User: A histidine near the target's C-terminus sits among the antibody's heavy-chain loops. The target is an XRE-family transcriptional regulator from Allomeiothermus silvanus.

Target sequence: MYTMAASAGQIEYHFGKFLRHIREKYKFTQEDVARIIDKSTAYVSNAENGKLGADKIAAIIEAFIDHFLS

Starting antibody Fv: VH: QVQLVQSGAEVKKPGSSVKVSCKASGGDFRLSPFIWVRQAPGQGLEWMGRIVPVPGTTNYAQKFQGRVTITADKSTTTAYMELSSLRSEDTAVYYCARGYIGGGKRRIDDWGQGTLVTVSS VL: DIQMTQSPSTLSASVGDRVTITCRASQSVSKYLAWYQQKPGKAPKLLIYKASNLQSGVPSRFSGSGSGTEFTLTISSLQPDDFATYYCQQDHGGTHTFGQGTKLEIK

Folding the sequences together gives this model.
């Protein structure tokens, strides 16, 4: 039985996995997302792995989704 | 410099179809949204639809749903708009336009030269 | 589809005048509103994007404001080159509907 405790990375993990999910659903590479948001491929990789702050990952998700609405 | 070049003017009979091409240079064709807009003589601009070439998603104006098909060919960096069941009121200049990628800012700043399609008996 | 209504349909003005054109959306488009200028026989030219951002190369006498359902385009001091037809366009939700246009004529 595991005990769930709030951790610094839990929100970032879920946001990162959501970003990866929508990217893969639409068959984009990390490089494609990087161009859409005007960042490096490494920045996108870090976001998907929960290595950025939650606000930054949320901003990436918003910018990426906004691409489909343009 | 980025530019869009459209196919030439066409004269069509009612009931037929027209397919207008829009050859893009510069930018990243795969990621750029392309829109199609028409303008009847003396009238305003009318949005018809758009495509994002990857993943190929399209949205069409309700008025044209069922008559318009917008496609993109990545190998030739060309977007297409096909309008079927033509009527005289479809006589218009048809424009393609390309959206800007990056910075999270949406804008449509590249326009083709327009293609006159005349529908007459 | 979101309906866009411009007013006025035609506007007569003199060089040096301050002019304002308004655009109303049938539902909120947030800030996703652009303004275009079109001269006869030419493709539209982008002036303003995301309600208030001036496109590169557009003179600073042009400005835009608004959000939600109400938007304005302002020309602070009208120049001879500004006599044209102006269109607003929403780009919210994957559709890109235009207003019916405002023809700006010399008085």
């Amino acid at each position: 039985m595991y005990t769930m405790a709030a951790s610094a990375g839990q929100i970032e993990y879920h946001f990162g996995k959501f970003l990866r999910h929508i990217r893969e659903k639409y068959k984009f590479t990390q490089e494609d997302v990087a161009r859409i948001i005007d960042k490096s491929t490494a920045y996108v990789s870090n976001a998907e792995n929960g290595k950025l702050g939650a606000d930054k990952i949320a901003a990436i998700i918003e910018a990426f989704i906004d691409h489909f609405l343009s | 410099q980025v530019q869009l070049v459209q196919s030439g003017a066409e004269v069509k009979k009612p009931g037929s179809s027209v397919k207008v091409s829009c050859k893009a240079s510069g930018g990243d064709f795969r990621l750029s949204p392309f829109i199609w807009v028409r303008q009847a003589p003396g009238q305003g601009l009318e949005w018809m639809g758009r495509i994002v070439p990857v993943p190929g998603t399209t949205n069409y104006a309700q008025k044209f749903q069922g008559r318009v098909t917008i496609t993109a060919d990545k190998s030739t960096t060309t977007a297409y708009m096909e309008l079927s069941s033509l009527r005289s009121e479809d006589t218009a200049v048809y424009y393609c336009a390309r959206g800007y990628i990056g910075g999270g800012k949406r804008r449509i700043d590249d326009w083709g030269q327009g293609t006159l399609v005349t529908v007459s008996s | 589809d979101i309906q866009m209504t411009q007013s006025p349909s035609t506007l007569s003005a003199s060089v040096g005048d301050r002019v304002t054109i308004t655009c109303r959306a049938s539902q909120s488009v947030s800030k996703y509103l652009a303004w275009y200028q079109q001269k006869p026989g030419k493709a539209p030219k982008l002036l303003i994007y995301k309600a208030s951002n001036l496109q590169s190369g557009v003179p600073s006498r042009f400005s835009g404001s608004g959000s939600g359902t109400e938007f304005t385009l302002t020309i602070s001091s009208l120049q001879p080159d500004d006599f044209a037809t102006y269109y607003c366009q929403q780009d919210h939700g994957g559709t890109h509907t235009f207003g019916q246009g405002t023809k700006l004529e010399i008085k």

What surrounds that histidine?

Advisor: Target His67 belongs to a mostly helical site, with aromatic Tyr26, Phe28 and Phe68, charged Asp32, Arg35 and Asp66, and the terminal Ser70. Numbering runs sequentially along each chain. Every structure, gain, loss and neutral effect here is a computational estimate rather than a measurement. Each design is compared with the reference, the best so far.

User: Heavy Thr57 has no lasting target contact, and heavy Ile101 rests against target Ile36. Is heavy Thr57Ile + Ile101Pro predicted to improve binding?

Advisor: No, it's roughly neutral, so the starting design remains the reference. Ile57 meets target Phe68, while Pro101 only grazes target His67. One hydrophobic contact may simply replace another.

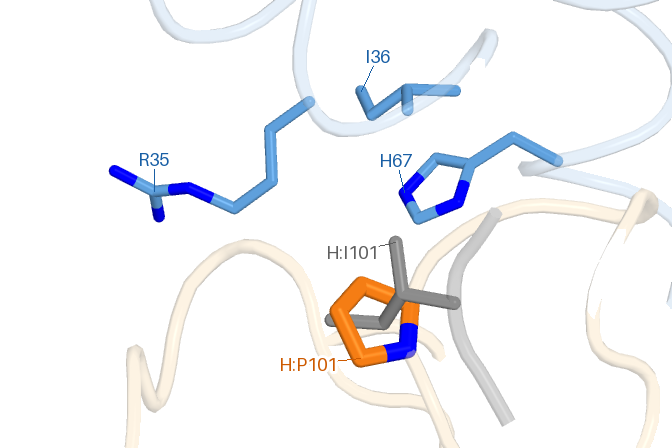
Heavy Ile101Pro beside target Arg35, Ile36 and His67, with the old side chain gray, the new one orange and target residues blue. In every panel, a dashed line is a polar contact in that particular model; some don't hold up in repeat predictions, and the text doesn't count them.

User: Heavy Pro55 lies against target Tyr26, Phe28 and Phe68, and heavy Gly102 skims target Arg35, Ile36 and Asp38. Would heavy Pro55Asn + Gly102Ala impair predicted recognition?

Advisor: No, it stays about steady, and neither is kept. Asn55 only brushes target Tyr26 and Phe28, and Ala102 remains peripheral. Heavy Ile101 gains contact with target His67, and heavy Gly103 and Arg106 hydrogen-bond to the target backbone, perhaps offsetting the lost aromatic packing.

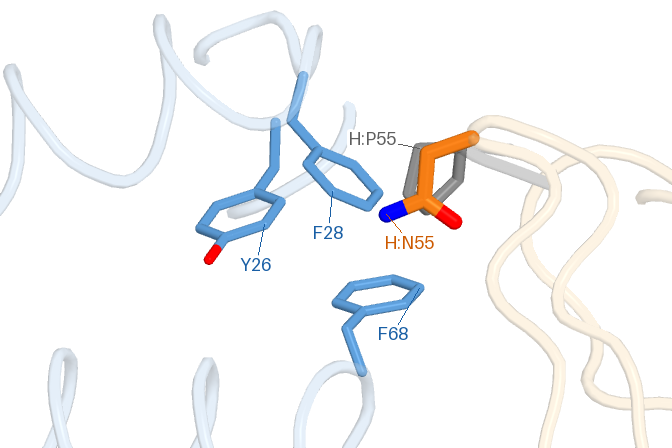
Heavy Pro55Asn with target Tyr26, Phe28 and Phe68.

User: Heavy Asp28 forms a salt bridge with target Arg35, while heavy Pro33 has no steady partner. Tell me whether heavy Asp28Glu + Pro33Trp gains or loses predicted affinity.

Advisor: It loses affinity in the prediction and is dropped. No reliable binding pose emerges. Glutamate keeps the charge but lengthens the reach, and tryptophan adds bulk while freeing a backbone that proline restrained. Either could be responsible.

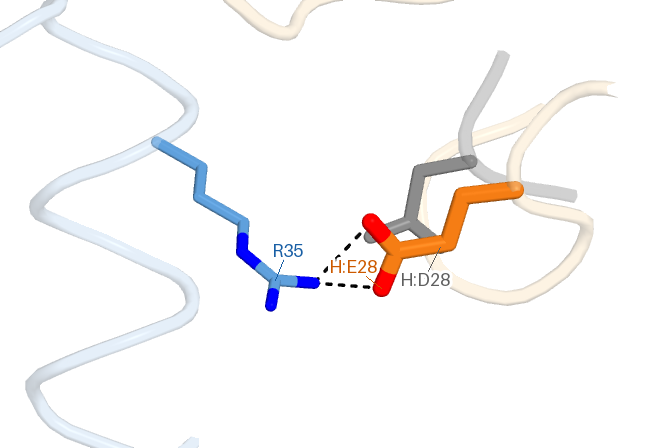
Heavy Asp28Glu with target Arg35.

User: Light Gly93 makes no consistent target contact. In the model, does light Gly93Leu tighten or loosen the complex?

Advisor: Neither; the modelled complex holds about as well, and glycine stays. Leu93 reaches target Leu69, a chemically suitable partner, but this contact apparently adds little.

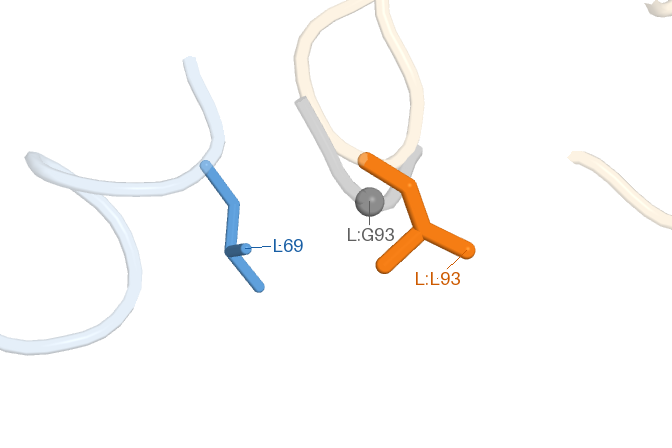
Light Gly93Leu with target Leu69.

User: Back to heavy Ile101, which leans on target Ile36. Does heavy Ile101Pro alone improve predicted binding?

Advisor: No, it's about even, and the reference stands. Pro101 also sits against target Ile36, so its nonpolar ring seems an adequate substitute here.

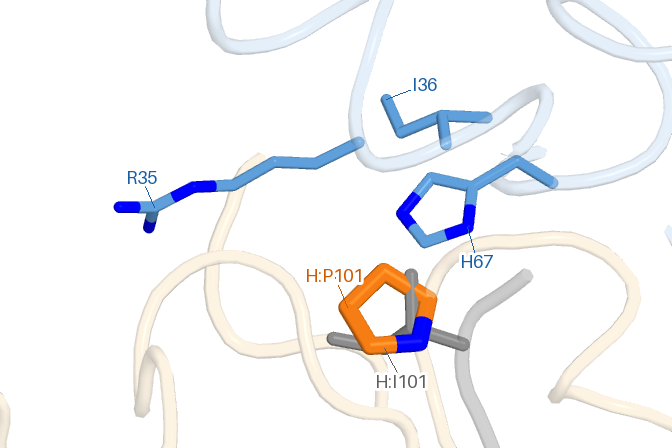
Heavy Ile101Pro with target Arg35, Ile36 and His67.

User: Heavy Pro55 contacts the target's aromatic cluster, and light Asp91 has no regular partner. Heavy Pro55Asn + light Asp91Phe would impair predicted recognition: true?

Advisor: Not true; predicted recognition improves, and this becomes the reference. Asn55 hydrogen-bonds to the backbone of target Tyr26, and Phe91 lightly touches target Ser70. Heavy Gly103 and Arg106 gain backbone partners in target Ile36 and Asp66. Removing a negative charge near the target's acidic end may help, but neither mutation is isolated.

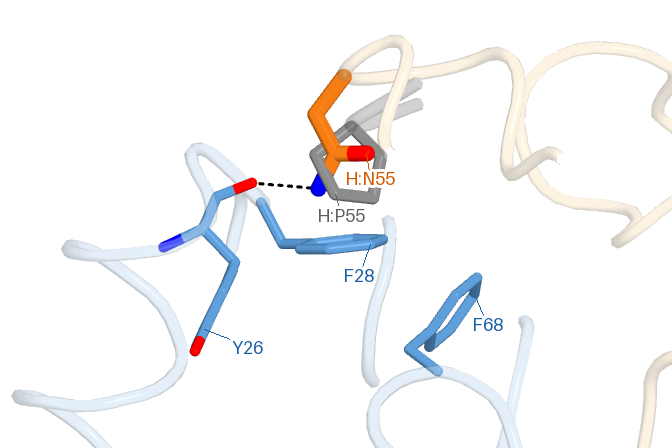
Heavy Pro55Asn with target Tyr26, Phe28 and Phe68.

User: Heavy Gly102 grazes target Arg35 and Ile36, while heavy Arg106 hydrogen-bonds to target Asp66 and Ser70. Is heavy Gly102Ala + Arg106Ile expected to gain or lose affinity?

Advisor: It is expected to gain affinity, and both are carried forward. Ala102 has no steady contact, while Ile106 settles against target His67. The backbone hydrogen bond to target Ile36 passes from heavy Gly103 to Gly104, and light Lys50 gains a salt bridge with target Glu62, although heavy Val52 leaves target Phe68. The gain may come from this wider rearrangement.

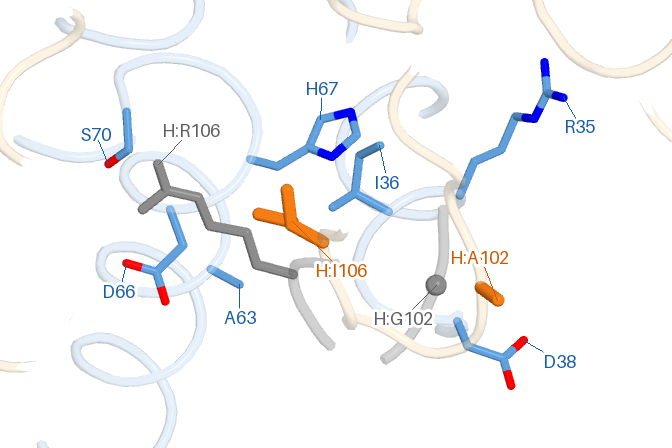
Heavy Arg106Ile + Gly102Ala with target residues including Arg35, Ile36, Asp66, His67 and Ser70.

User: Heavy Ile101 now touches target Ile36 and His67, and heavy Asp109 has no stable target contact. Does heavy Ile101Pro + Asp109Tyr tighten or loosen the modelled complex?

Advisor: It tightens the modelled complex, giving a new reference. The contacts don't explain why: Pro101 keeps only target His67, Tyr109 finds no partner, and heavy Gly104 loses its hydrogen bond. Since the proline was neutral in the starting design, the tyrosine or the altered loop around it may matter.

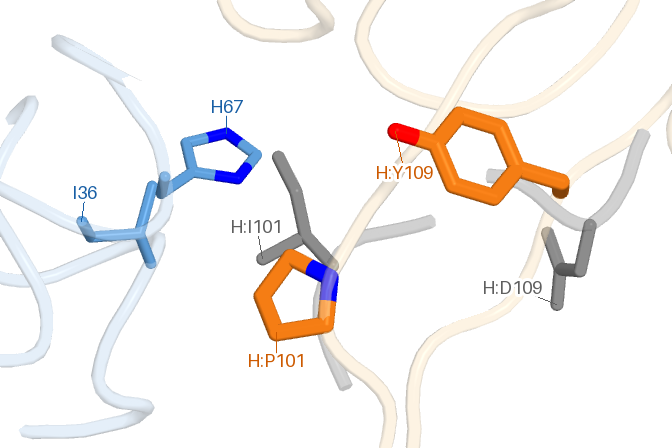
Heavy Ile101Pro + Asp109Tyr with target Ile36 and His67, the old binder laid onto the new pose.

User: Heavy Arg50 hydrogen-bonds to the backbone of target Phe68 and Ser70, and light Gly93 brushes target Leu69. Is heavy Arg50Ile + light Gly93Tyr predicted to improve binding?

Advisor: No, predicted binding is far worse, with no dependable pose, and the reference stays. Isoleucine's side chain cannot donate hydrogen bonds to the target's tail. Light position 93 tolerated leucine earlier, which casts suspicion on losing the arginine, though tyrosine could also crowd the site.

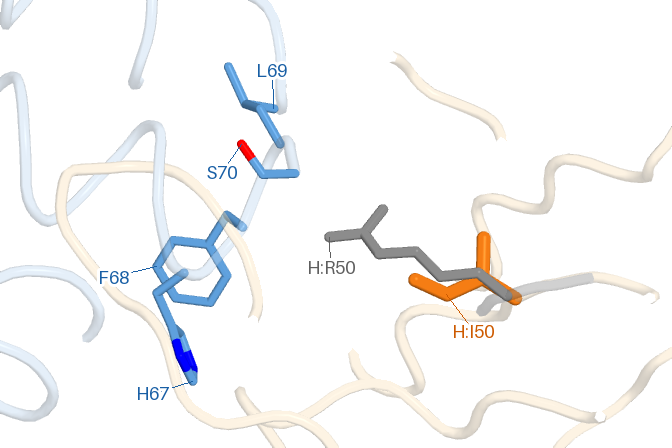
Heavy Arg50Ile with target His67, Phe68, Leu69 and Ser70, the variant laid onto the earlier design's pose.

User: Heavy Pro33 now rests on target His67, and light Phe91 on target Ser70. Is it true that heavy Pro33Leu + light Phe91Val would impair recognition in the model?

Advisor: True, modelled recognition is severely impaired, so both are discarded. The antibody has no convincing placement. Leucine may disturb a loop shaped by proline, as tryptophan might have, and valine may be too short to reach target Ser70. Their effects can't be separated.

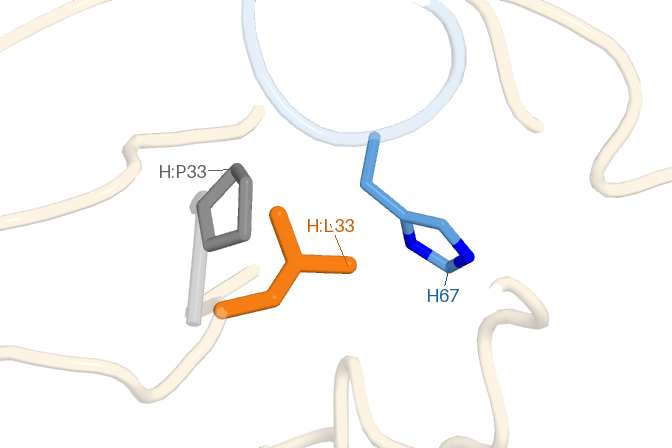
Heavy Pro33Leu with target His67.

User: Heavy Arg50 and light Phe91 both contact target Ser70, the arginine also binding the tail's backbone. Tell me whether heavy Arg50Phe + light Phe91Asn gains or loses computed affinity.

Advisor: Computed affinity falls sharply, the pose is uncertain, and the reference is unchanged. Phenylalanine offers no side-chain hydrogen bonds, and asparagine lacks a broad aromatic face. The target's tail plausibly needs this pair, though neither is changed alone.

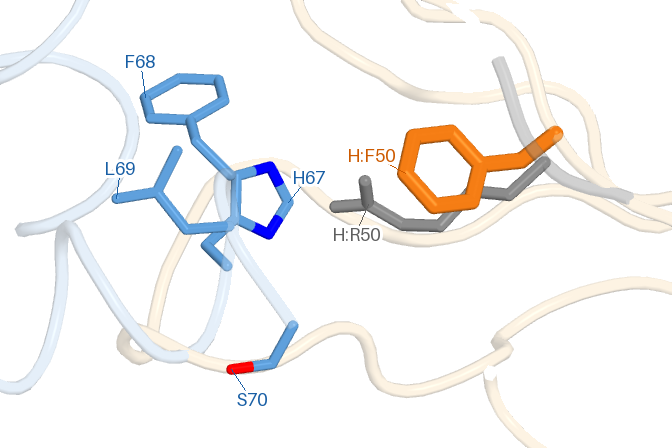
Heavy Arg50Phe with target His67, Phe68, Leu69 and Ser70, the variant laid onto the earlier design's pose.

User: Heavy Arg30 forms a salt bridge with target Asp32 but sits near the like-charged target Arg35. In the model, does heavy Arg30Tyr tighten or loosen the complex?

Advisor: It greatly loosens the modelled complex, so arginine stays. Tyr30 hardly reaches target Asp32 and has no charge to pair with it. This single mutation suggests that the salt bridge outweighs the nearby repulsion.

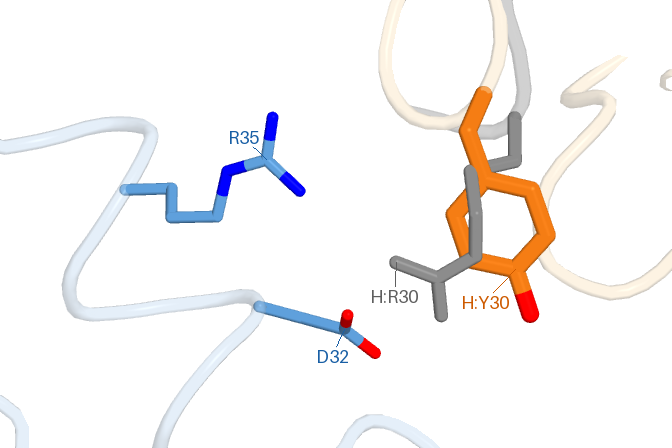
Heavy Arg30Tyr with target Asp32 and Arg35.

User: Heavy Gly99 makes only glancing contact with target His67. Does heavy Gly99Ala improve predicted binding?

Advisor: Yes, and it joins the reference. Ala99 touches target His67 just as lightly, so the contacts offer no explanation. Alanine allows fewer backbone conformations than glycine and may steady the base of the loop.

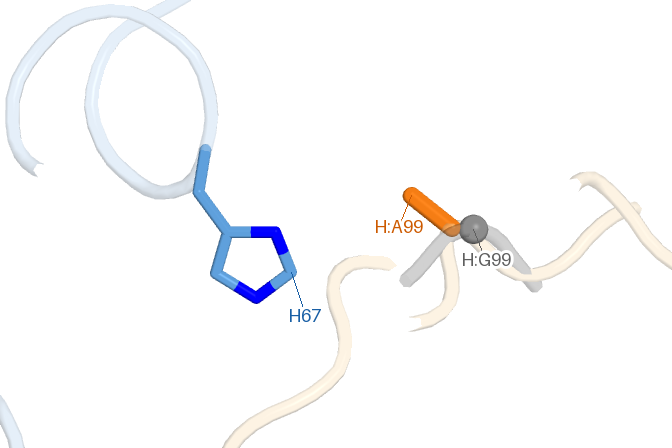
Heavy Gly99Ala with target His67.

User: Light Gly93 still skims target Leu69. Light Gly93Asn would impair predicted recognition: true?

Advisor: Not true; predicted recognition stays about level, and glycine is retained. Asn93 also skims target Leu69, while light His96 loses its hydrogen bond to the backbone of target Ser70. With leucine also neutral, this position seems to tolerate medium-sized side chains, polar or not.

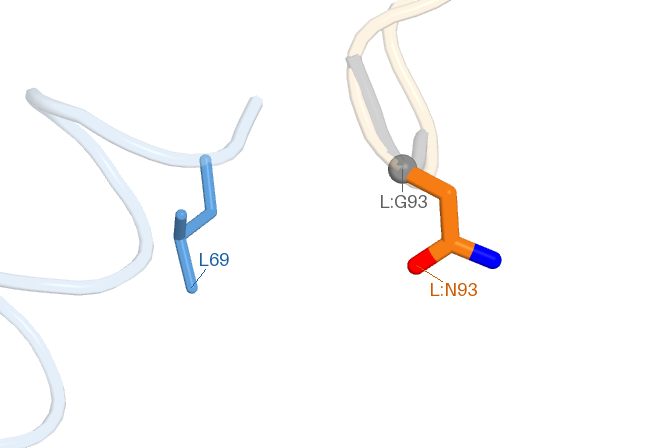
Light Gly93Asn with target Leu69.

User: Light Tyr32 hydrogen-bonds to target Asp66 and lies against target Ser70, whose backbone bonds to light His96. Does light Tyr32Met + His96Tyr gain or lose predicted affinity?

Advisor: It loses a great deal of predicted affinity and is set aside, with no trustworthy pose. Methionine lacks the hydroxyl that suits target Asp66, and Tyr96 may be too large. The histidine's bond disappeared at little cost with Gly93Asn, so losing that alone is an unlikely explanation.

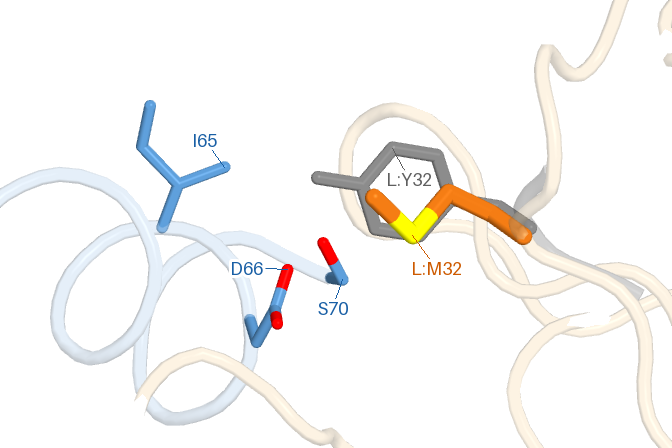
Light Tyr32Met with target Ile65, Asp66 and Ser70, the variant laid onto the earlier design's pose.

User: Which design is best overall?

Advisor: The one carrying heavy Pro55Asn + Gly99Ala + Ile101Pro + Gly102Ala + Arg106Ile + Asp109Tyr and light Asp91Phe. Its predicted binding is far better than the start's, and its interface is modelled with confidence.

Final sequence: VH: QVQLVQSGAEVKKPGSSVKVSCKASGGDFRLSPFIWVRQAPGQGLEWMGRIVPVNGTTNYAQKFQGRVTITADKSTTTAYMELSSLRSEDTAVYYCARAYPAGGKIRIYDWGQGTLVTVSS VL: DIQMTQSPSTLSASVGDRVTITCRASQSVSKYLAWYQQKPGKAPKLLIYKASNLQSGVPSRFSGSGSGTEFTLTISSLQPDDFATYYCQQFHGGTHTFGQGTKLEIK

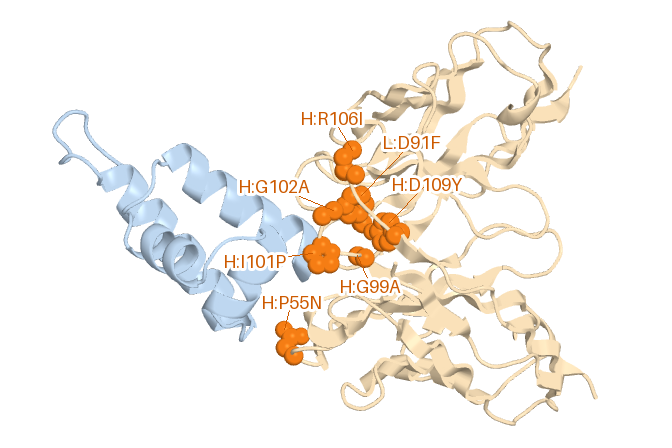
The whole final complex, with the target pale blue, the binder pale orange and side chains that differ from the start as orange spheres.

User: What does this target want from a binder?

Advisor: The predictions favor complementary charges: heavy Arg30 for target Asp32, heavy Asp28 for target Arg35, and light Lys50 for target Glu62 and Asp66. Of these, only Arg30 is tested alone.

At the target's tail, they favor hydrogen-bond donors and aromatic rings, with heavy Arg50 and light Tyr32, Phe91 and His96 gathered around target Ser70. Target His67 takes compact heavy Pro33 and Pro101, plus hydrogen bonds from heavy Arg107 and the backbone of heavy Leu31. Nonpolar heavy Leu31, Val52 and Val54 cover the target's Phe28 and Phe68 patch, while heavy Asn55 binds the backbone of target Tyr26. A small alanine is preferred over glycine at heavy 99.

Extra hydrophobic contact at heavy 57 or light 93 brings no evident gain. The predictions argue against trading away the charge at heavy 30 and, on evidence from paired mutations only, against enlarging heavy Pro33, making heavy 50 nonpolar, or removing the rings at light 32 and 91.